The target is a cupin domain-containing protein from Hyphomicrobiales, and the sequence shown may be a single domain of it. The binding site lies mostly on β-strands, with a few adjoining loop residues.

Target sequence: MEVGVWECTPGRFKAARETNSEICHIVSGRVSLHNSDGTSRDVGPGEMLVLPIGWRREWTIHEKTRKLYILHFMG

The binder is an antibody Fv with a heavy chain (HC) and a light chain (LC).

Starting design: VH: QVQLVQSGAEVKKPGSSVKVSCKASGGESDFFGFSWVRQAPGQGLEWMGGILEMFHFSNYAQKFQGRVTITADESTSTAYMELSSLRSEDTAVYYCAREDYDFYVAFAIWGQGTMVTVSS VL: DIQMTQSPSTLSASVGDRVTITCRASRDITLGTAWYQQKPGKAPKLLIYLARRIESGVPSRFSGSGSGTEFTLTISSLQPDDFATYYCQQRFGHREATFGGGTKVEIK

Co-folded model of the target and the binder:
Amino acid sequence: MEVGVWECTPGRFKAARETNSEICHIVSGRVSLHNSDGTSRDVGPGEMLVLPIGWRREWTIHEKTRKLYILHFMG
Amino acid sequence: QVQLVQSGAEVKKPGSSVKVSCKASGGESDFFGFSWVRQAPGQGLEWMGGILEMFHFSNYAQKFQGRVTITADESTSTAYMELSSLRSEDTAVYYCAREDYDFYVAFAIWGQGTMVTVSS
Amino acid sequence: DIQMTQSPSTLSASVGDRVTITCRASRDITLGTAWYQQKPGKAPKLLIYLARRIESGVPSRFSGSGSGTEFTLTISSLQPDDFATYYCQQRFGHREATFGGGTKVEIK
Repeated sequence: MEVGVWECTPGRFKAARETNSEICHIVSGRVSLHNSDGTSRDVGPGEMLVLPIGWRREWTIHEKTRKLYILHFMG
Repeated sequence: QVQLVQSGAEVKKPGSSVKVSCKASGGESDFFGFSWVRQAPGQGLEWMGGILEMFHFSNYAQKFQGRVTITADESTSTAYMELSSLRSEDTAVYYCAREDYDFYVAFAIWGQGTMVTVSS
Repeated sequence: DIQMTQSPSTLSASVGDRVTITCRASRDITLGTAWYQQKPGKAPKLLIYLARRIESGVPSRFSGSGSGTEFTLTISSLQPDDFATYYCQQRFGHREATFGGGTKVEIK
């Protein structure tokens, strides 16, 4: 289990959890997660995300975003 | 297994530009990005910038801002790095490396490198 | 604008030695460090990511440790194949990367 902080400047990209899962907490900033069906979810400070193995989504980073993450690796 | 194959070595005059290509092949994924890293003779690795293949978002190291342009062609799975206003200190091997959509895994896949020589 | 200061720049060692290479980040980057091996004329090879996770196919004699600002790469028992140059890299953010200056491990 790995615990850390991650930062990202504005942008849009695809992301995946192929070999690990993540629980994260948005410390600052603002992001959107884009589902394959065209819907999206905005996420801001104080909110938590659970990203299971097999999770795939696009991220839009609207402003410099800082998050605390907990990663779990299988095995 | 994804492979990155780069264009061949180049000899350039000062003040000119160079454009190096990096083609991804042999893999099954629609989540690719590319980074460019250079290494002058006898020197260390220097990250220049990268591009997320989707939506063409580029990000550059401050040292190269204004001189480097990184682009991608999704239809051919090829990234390009163009460096302008070349100087002798730009003589280096230029590598492409795969950006991983798993935020936390670093550059696991590298191209073979492209030697660019800038001489009068 | 995260700087990675790597030491030593050169290290002489014998087969079987325990080798330790250090890297210092200019700010707290938690686990956002990777380590690479490079041999002359070859592209770098990823060894360690997230400061301490070993990449698939990398020998178990390689290990990483540290968090925050101090990171180490350890080779528990140096093998002939391990004479190379080693680089740390900051991976605190997805879109930014900086390498340390490198450590050349040479035969004593």

Numbering runs sequentially along each chain rather than following an antibody scheme. Binder residues are labelled HC or LC, and each mutant is compared with the parent, the best design so far. All structures and outcomes here are model predictions, not experimental findings.

## Mutant 1: three loops

What happens when HC L52→F in CDR-H2, LC L31→M in CDR-L1 and LC R95→L in CDR-L3 are made together?

Result: Predicted affinity increases, and this mutant becomes the parent. LC R95 hydrogen-bonded to the backbone of target P10, whereas leucine nestles against target C8, G11 and F13, a patch plausibly suited to a nonpolar side chain. HC F52 keeps the leucine's contact with target F13. LC L31 rested on target E2, while methionine only grazes target E2, V3 and Y69. Elsewhere, LC R52 gains a hydrogen bond to the backbone of target M1. No single substitution can take the credit.

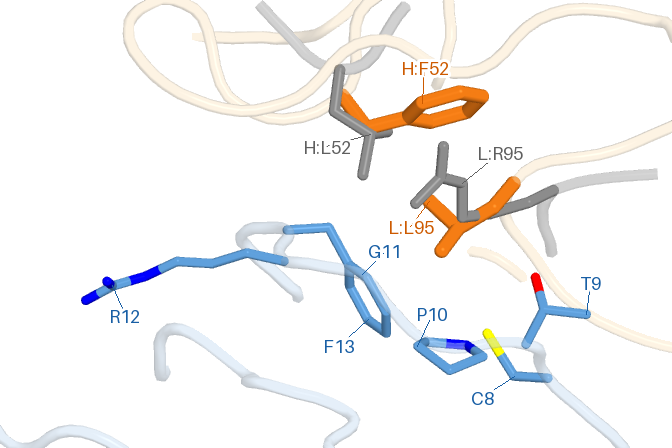
LC R95→L and HC L52→F near target C8, G11 and F13, with old side chains gray, new ones orange and target residues blue. Each close-up shows one of several predicted models, with close polar atoms joined by dashes; the text counts only contacts that most of the models share.

## Mutant 2: three ring side chains

How does the parent respond to HC D30→Y, HC Y104→W and LC R53→H?

Result: The combination is expected to reduce affinity greatly. No reliable binding arrangement emerges, so the new contacts are unknown. In the parent, HC D30 sits near the like-charged target E18, HC Y104 hydrogen-bonds to target E22 and K67, and LC R53 forms a salt bridge with target E2. Disturbing the last two may matter, but their effects cannot be separated.

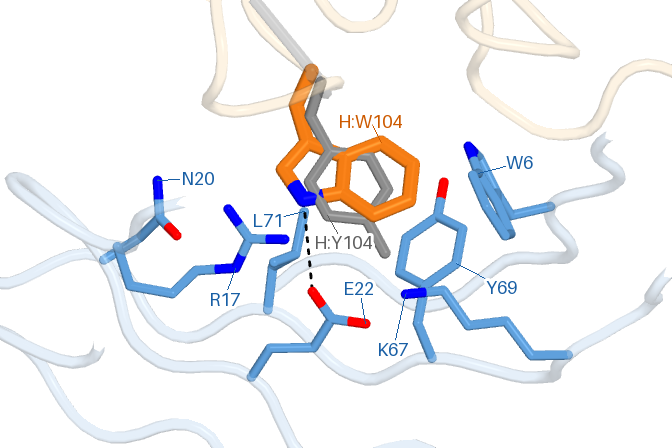
HC Y104→W with target W6, E22, K67 and Y69.

## Mutant 3: LC position 50

What does LC L50→Y do in CDR-L2?

Result: It is predicted to diminish binding sharply. Leucine lies against target F73, and tyrosine reaches both target L71 and F73. The contacts do not explain the loss, though a rigid ring with a polar tip may fit this nonpolar spot less comfortably.

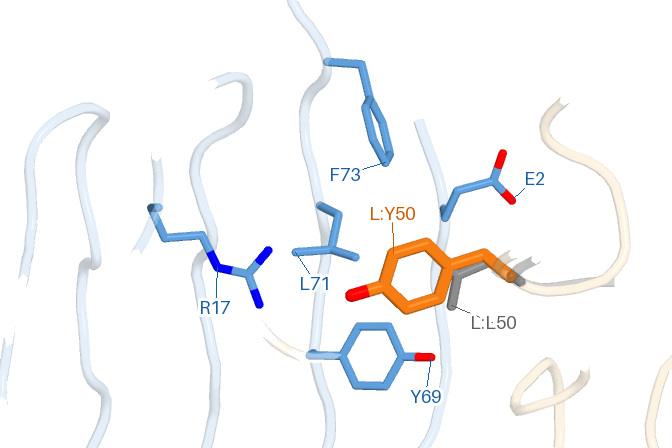
LC L50→Y beside target L71 and F73.

## Mutant 4: HC position 104

How does HC Y104→L, in CDR-H3, compare with the parent?

Result: Predicted affinity decreases steeply. Tyrosine fits among target W6, R17, E22, Y69 and L71 and hydrogen-bonds to target E22 and K67. Leucine retains only target W6 and Y69. This partly greasy, partly charged pocket appears to suit a ring that carries a hydroxyl.

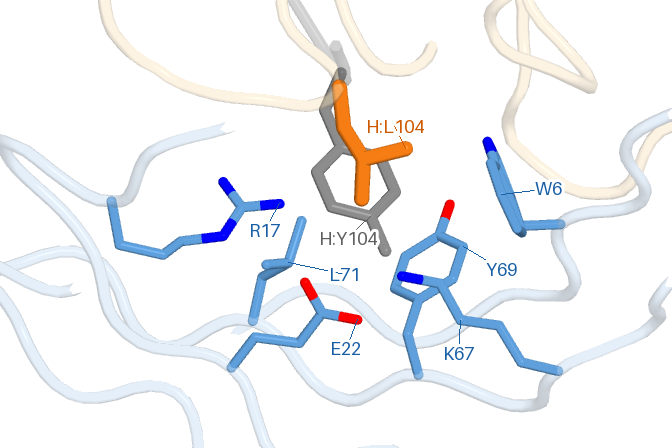
HC Y104→L among target W6, E22, K67 and Y69.

## Mutant 5: LC position 92

What follows from LC F92→L in CDR-L3?

Result: This substitution is expected to reduce affinity substantially. Phenylalanine covers target V5 and E7, and its backbone hydrogen-bonds to that of target E7. Leucine touches only target E7, and the bond disappears. The broad ring may hold the loop where the two backbones can pair.

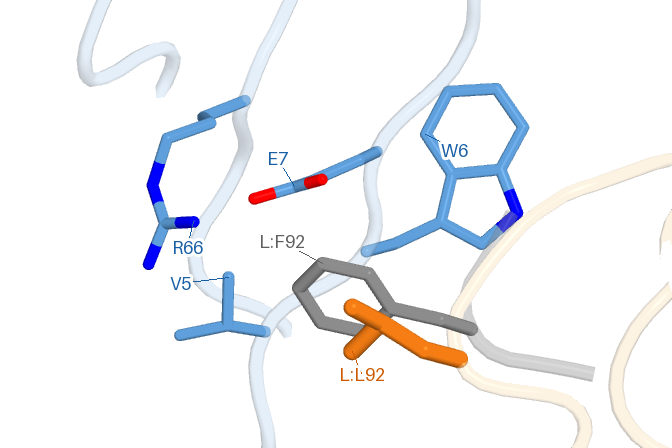
LC F92→L next to target V5 and E7.

## Mutant 6: HC position 102

What is the effect of HC D102→S in CDR-H3?

Result: Predicted affinity decreases. Aspartate forms a salt bridge with target R17 and a hydrogen bond with target N20. Serine replaces these with a backbone hydrogen bond to target R17, probably an incomplete substitute for pairing opposite charges.

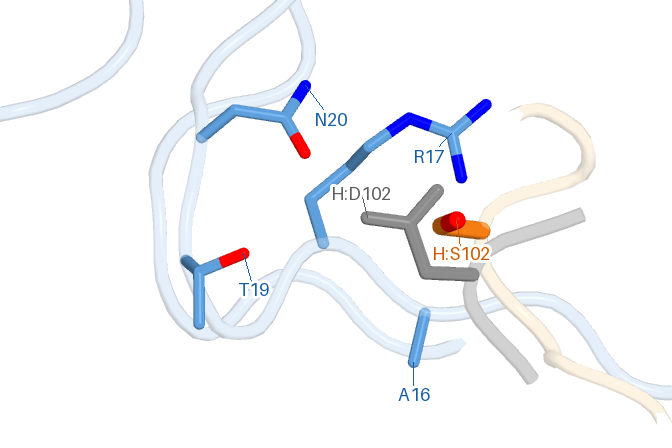
HC D102→S near target R17 and N20.

## Mutant 7: changes on both chains

How do HC F57→Y, HC F103→K and LC R53→S fare together?

Result: They are predicted to diminish binding severely, and the complex cannot be modelled with confidence. In the parent, HC F57 lies on target G11 and R12, HC F103 on target W6, F13 and A15, and LC R53 pairs with target E2. Putting lysine's charge on a hydrophobic patch is one likely problem, but it is not tested alone.

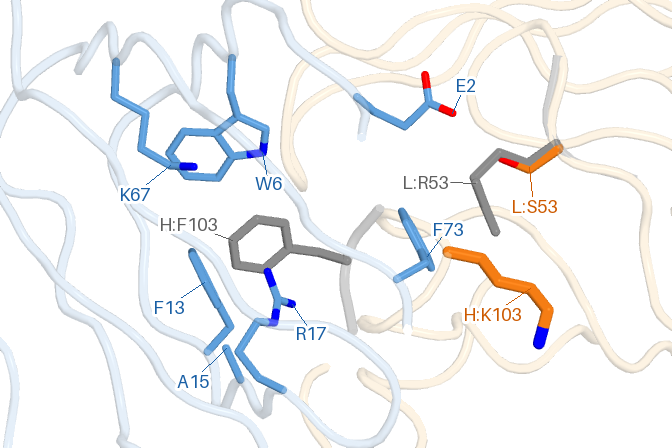
HC F103→K and LC R53→S, laid onto the parent's pose, with target E2, W6, F13 and F73.

## Mutant 8: LC position 52

What happens with LC R52→G in CDR-L2?

Result: A large decrease in predicted affinity follows. Arginine lies along target E2, forms a salt bridge with it and hydrogen-bonds to the backbone of target M1. Glycine makes no lasting contact, and LC F92 also loses its backbone bond to target E7. The arginine seems to tether the target's N-terminus.

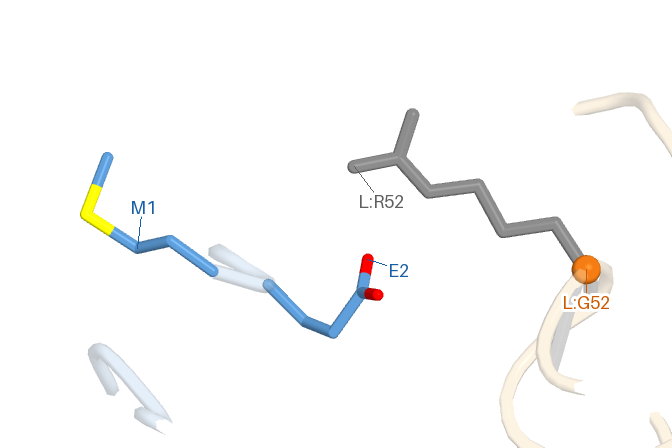
LC R52→G beside target M1 and E2.

## Mutant 9: tyrosine at LC 52

And what about LC R52→Y?

Result: This mutant is expected to reduce affinity markedly, and it yields no dependable pose. Tyrosine offers bulk and a hydroxyl, but no positive charge for target E2. Taken with glycine, this suggests that arginine's charge and reach matter more than filling space.

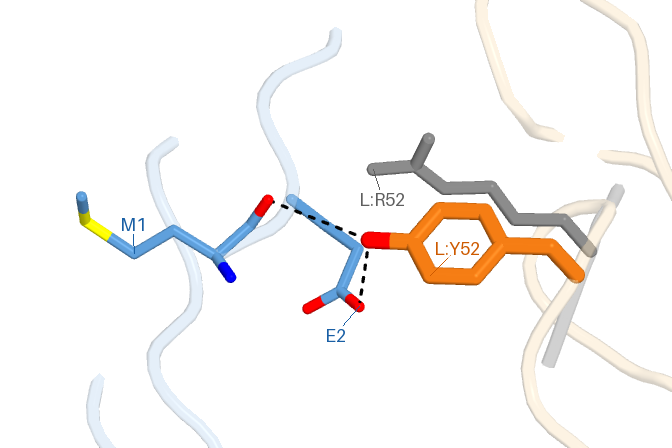
LC R52→Y with target M1 and E2.

## Mutant 10: a framework position

How does the framework substitution LC Y49→L affect the complex?

Result: It is predicted to diminish binding. Tyrosine rests against target F73, while leucine makes no consistent target contact, perhaps because it is too short. Nearby, LC R52 loses its bond to target M1 and LC R53 its packing against target E2. Framework residues can contribute to an interface too.

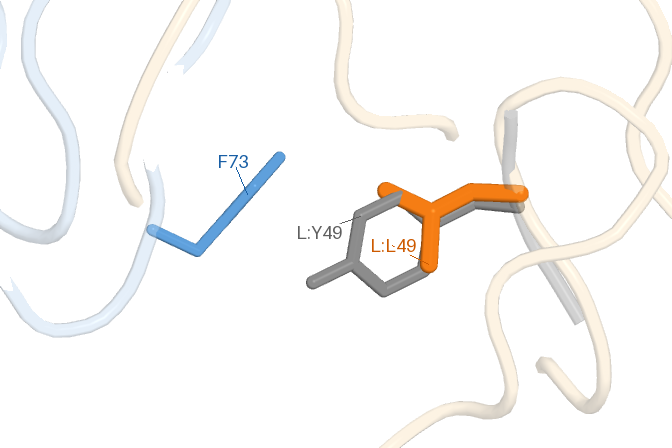
LC Y49→L near target F73.

## Mutant 11: LC position 30

What does LC T30→I change in CDR-L1?

Result: Predicted affinity decreases sharply. Threonine sits against target G4 and V5 and hydrogen-bonds to the backbone of target V5. Isoleucine, similarly branched but lacking a hydroxyl, keeps only the packing on target V5. LC F92 loses its backbone bond as well, and new CDR-H2 contacts do not compensate. The hydroxyl probably helps align the light chain with this strand.

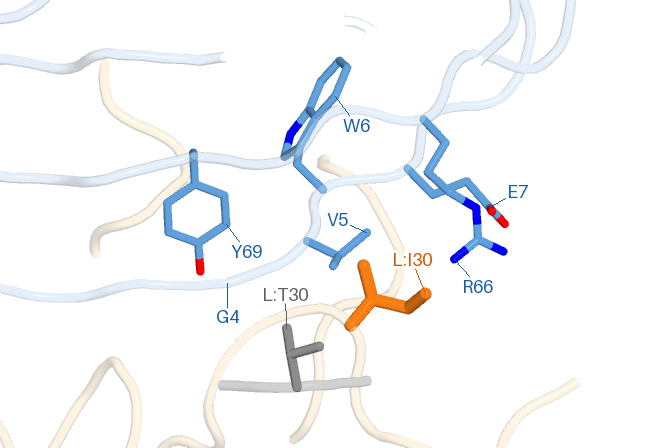
LC T30→I against target G4 and V5.

## Mutant 12: glycine at HC 102

Where does HC D102→G leave the design?

Result: It is expected to reduce affinity greatly. Aspartate's links to target R17 and N20 vanish, and glycine merely brushes target A16 and R17. The bonds from LC R52 to target M1 and from LC F92 to target E7 also go. Glycine may fare worse than serine because it keeps no hydrogen bond here and loosens the loop.

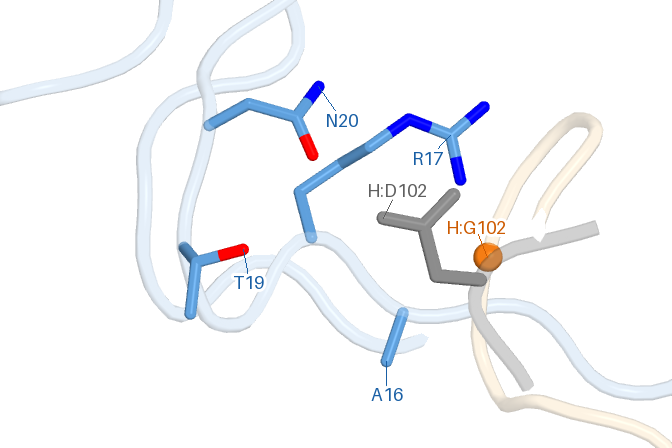
HC D102→G near target A16, R17 and N20.

## Mutant 13: glycine at HC 104

What comes of HC Y104→G?

Result: Predicted affinity decreases, though less than with leucine. Glycine keeps none of tyrosine's packing or its hydrogen bonds to target E22 and K67. Both replacements lack the ring and hydroxyl, but the contacts do not explain why removing the side chain costs less.

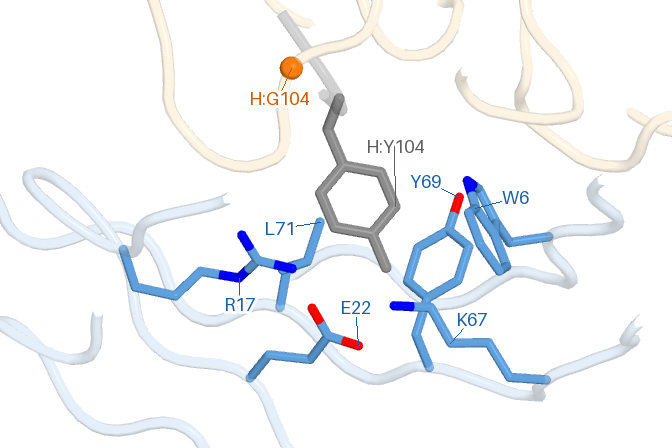
HC Y104→G with target W6, E22, K67 and Y69.

## Mutant 14: CDR-H3 and CDR-L1

What is the joint effect of HC F103→Y, HC Y104→L and LC T30→V?

Result: The trio is predicted to diminish binding heavily, with no trustworthy pose. It removes the hydroxyls that bond HC Y104 to target E22 and K67 and LC T30 to target V5, while adding one near target W6. HC Y104→L alone already causes a large predicted loss, so little can be concluded about the other two.

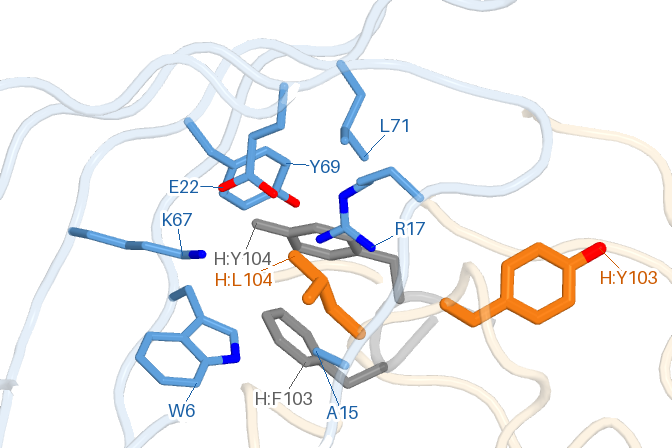
HC Y104→L and HC F103→Y among target W6, A15, E22 and K67.

## Mutant 15: HC position 103

How does HC F103→M perform on its own?

Result: Predicted affinity is essentially unchanged, and the parent is retained. Methionine preserves phenylalanine's contacts with target W6, F13 and A15 and also reaches target W59. This patch seems to need hydrophobic bulk, though not necessarily a ring.

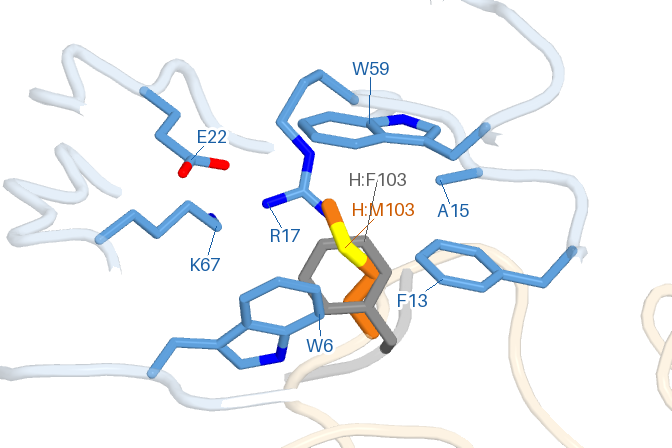
HC F103→M with target W6, F13, A15 and W59.

## Mutant 16: LC position 31

What does LC M31→I bring to CDR-L1?

Result: It is expected to enhance affinity, and this mutant becomes the parent. Where methionine only skimmed target E2, V3 and Y69, isoleucine packs against them. Its compact, branched side chain probably fits this surface more snugly and has less flexibility to give up on binding.

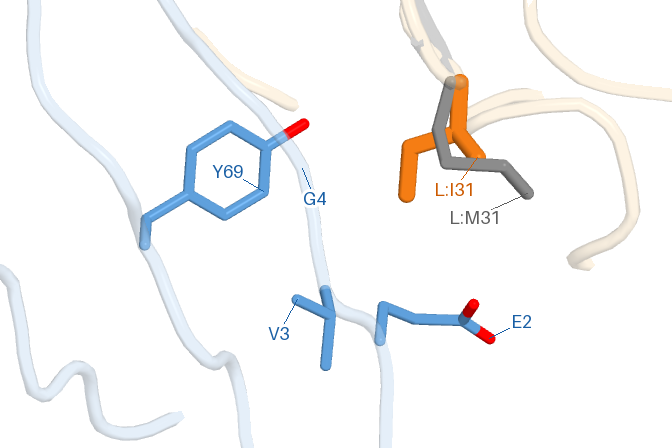
LC M31→I beside target E2, V3 and Y69.

## Mutant 17: HC position 53

What happens when HC E53→D shortens an acidic side chain in CDR-H2?

Result: Predicted affinity stays about the same, so the parent is kept. Glutamate touches target R12, F13 and E58. Aspartate stops packing on target E58 and gains a salt bridge with target R12, yet remains near the negative charge of target E58. The gain and loss may cancel.

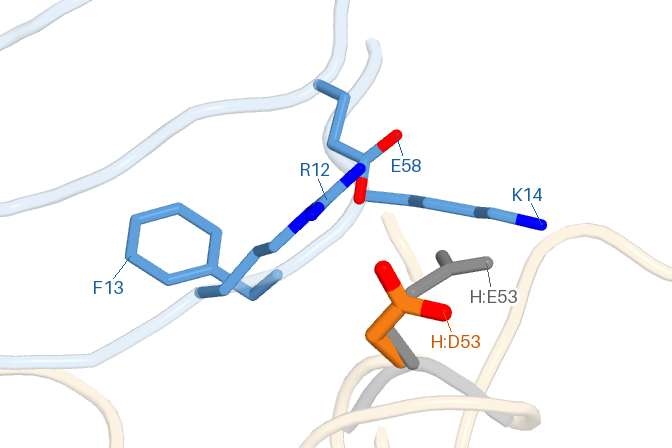
HC E53→D near target R12, F13 and E58.

## Mutant 18: three light-chain loops

How do LC I31→T, LC L50→H and LC L95→F act together?

Result: They are predicted to diminish binding, and the parent stands. LC T31 gives up isoleucine's packing and just grazes target V3 and Y69. LC H50 adds target E2 and Y69 to leucine's contacts with target L71 and F73, while LC F95 spreads along target C8 through F13. Looser packing at LC 31 may contribute, but no substitution is isolated. Touching more residues does not guarantee a better prediction.

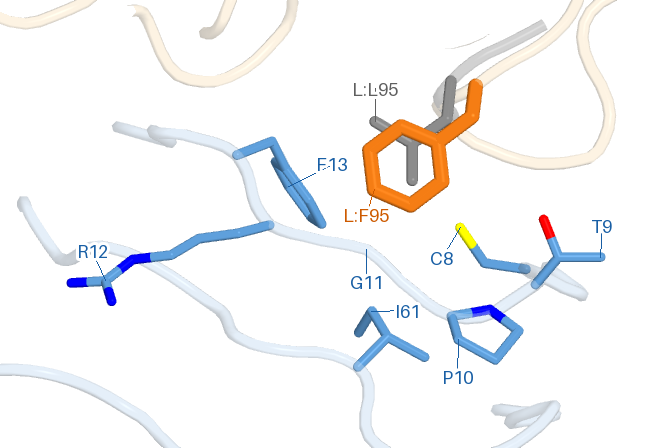
LC L95→F along target C8, P10, G11 and F13.

## What the target wants

The best design overall is mutant 16, which carries HC L52→F, LC L31→I and LC R95→L relative to the start. Its predicted affinity is much higher than the starting design's, and its interface is modelled with confidence.

Final design: VH: QVQLVQSGAEVKKPGSSVKVSCKASGGESDFFGFSWVRQAPGQGLEWMGGIFEMFHFSNYAQKFQGRVTITADESTSTAYMELSSLRSEDTAVYYCAREDYDFYVAFAIWGQGTMVTVSS VL: DIQMTQSPSTLSASVGDRVTITCRASRDITIGTAWYQQKPGKAPKLLIYLARRIESGVPSRFSGSGSGTEFTLTISSLQPDDFATYYCQQRFGHLEATFGGGTKVEIK

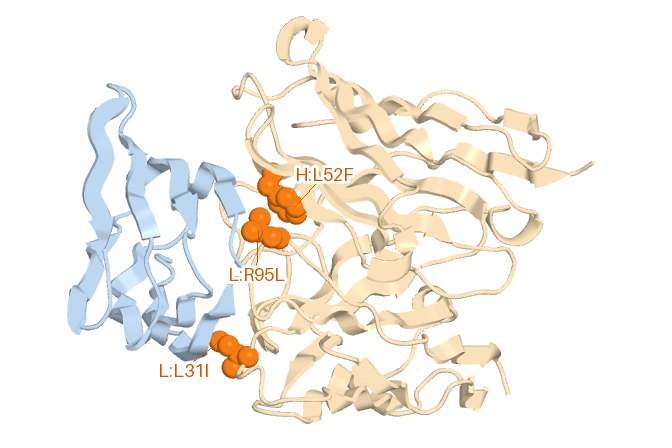
The whole final complex, with the target pale blue, the binder pale orange and side chains that differ from the start as orange spheres.

The predictions favor polar groups matched to specific partners: tyrosine at HC 104 for target E22 and K67, aspartate at HC 102 for target R17 and N20, arginine at LC 52 for target M1 and E2, and threonine at LC 30 for the backbone of target V5.

Around these, they favor well-fitted packing: phenylalanine at LC 92 over target V5 and E7, tyrosine at LC 49 and leucine at LC 50 against target F73, and isoleucine at LC 31 against target E2, V3 and Y69. Leucine at LC 95 suits the patch by target C8 and F13, though its support comes only from a combined change. HC 103 accepts phenylalanine or methionine, and HC 53 either acidic residue.

The predictions argue against removing the paired charges and hydroxyls, trading the rings at HC 104, LC 49 or LC 92 for leucine, and placing tyrosine at LC 50.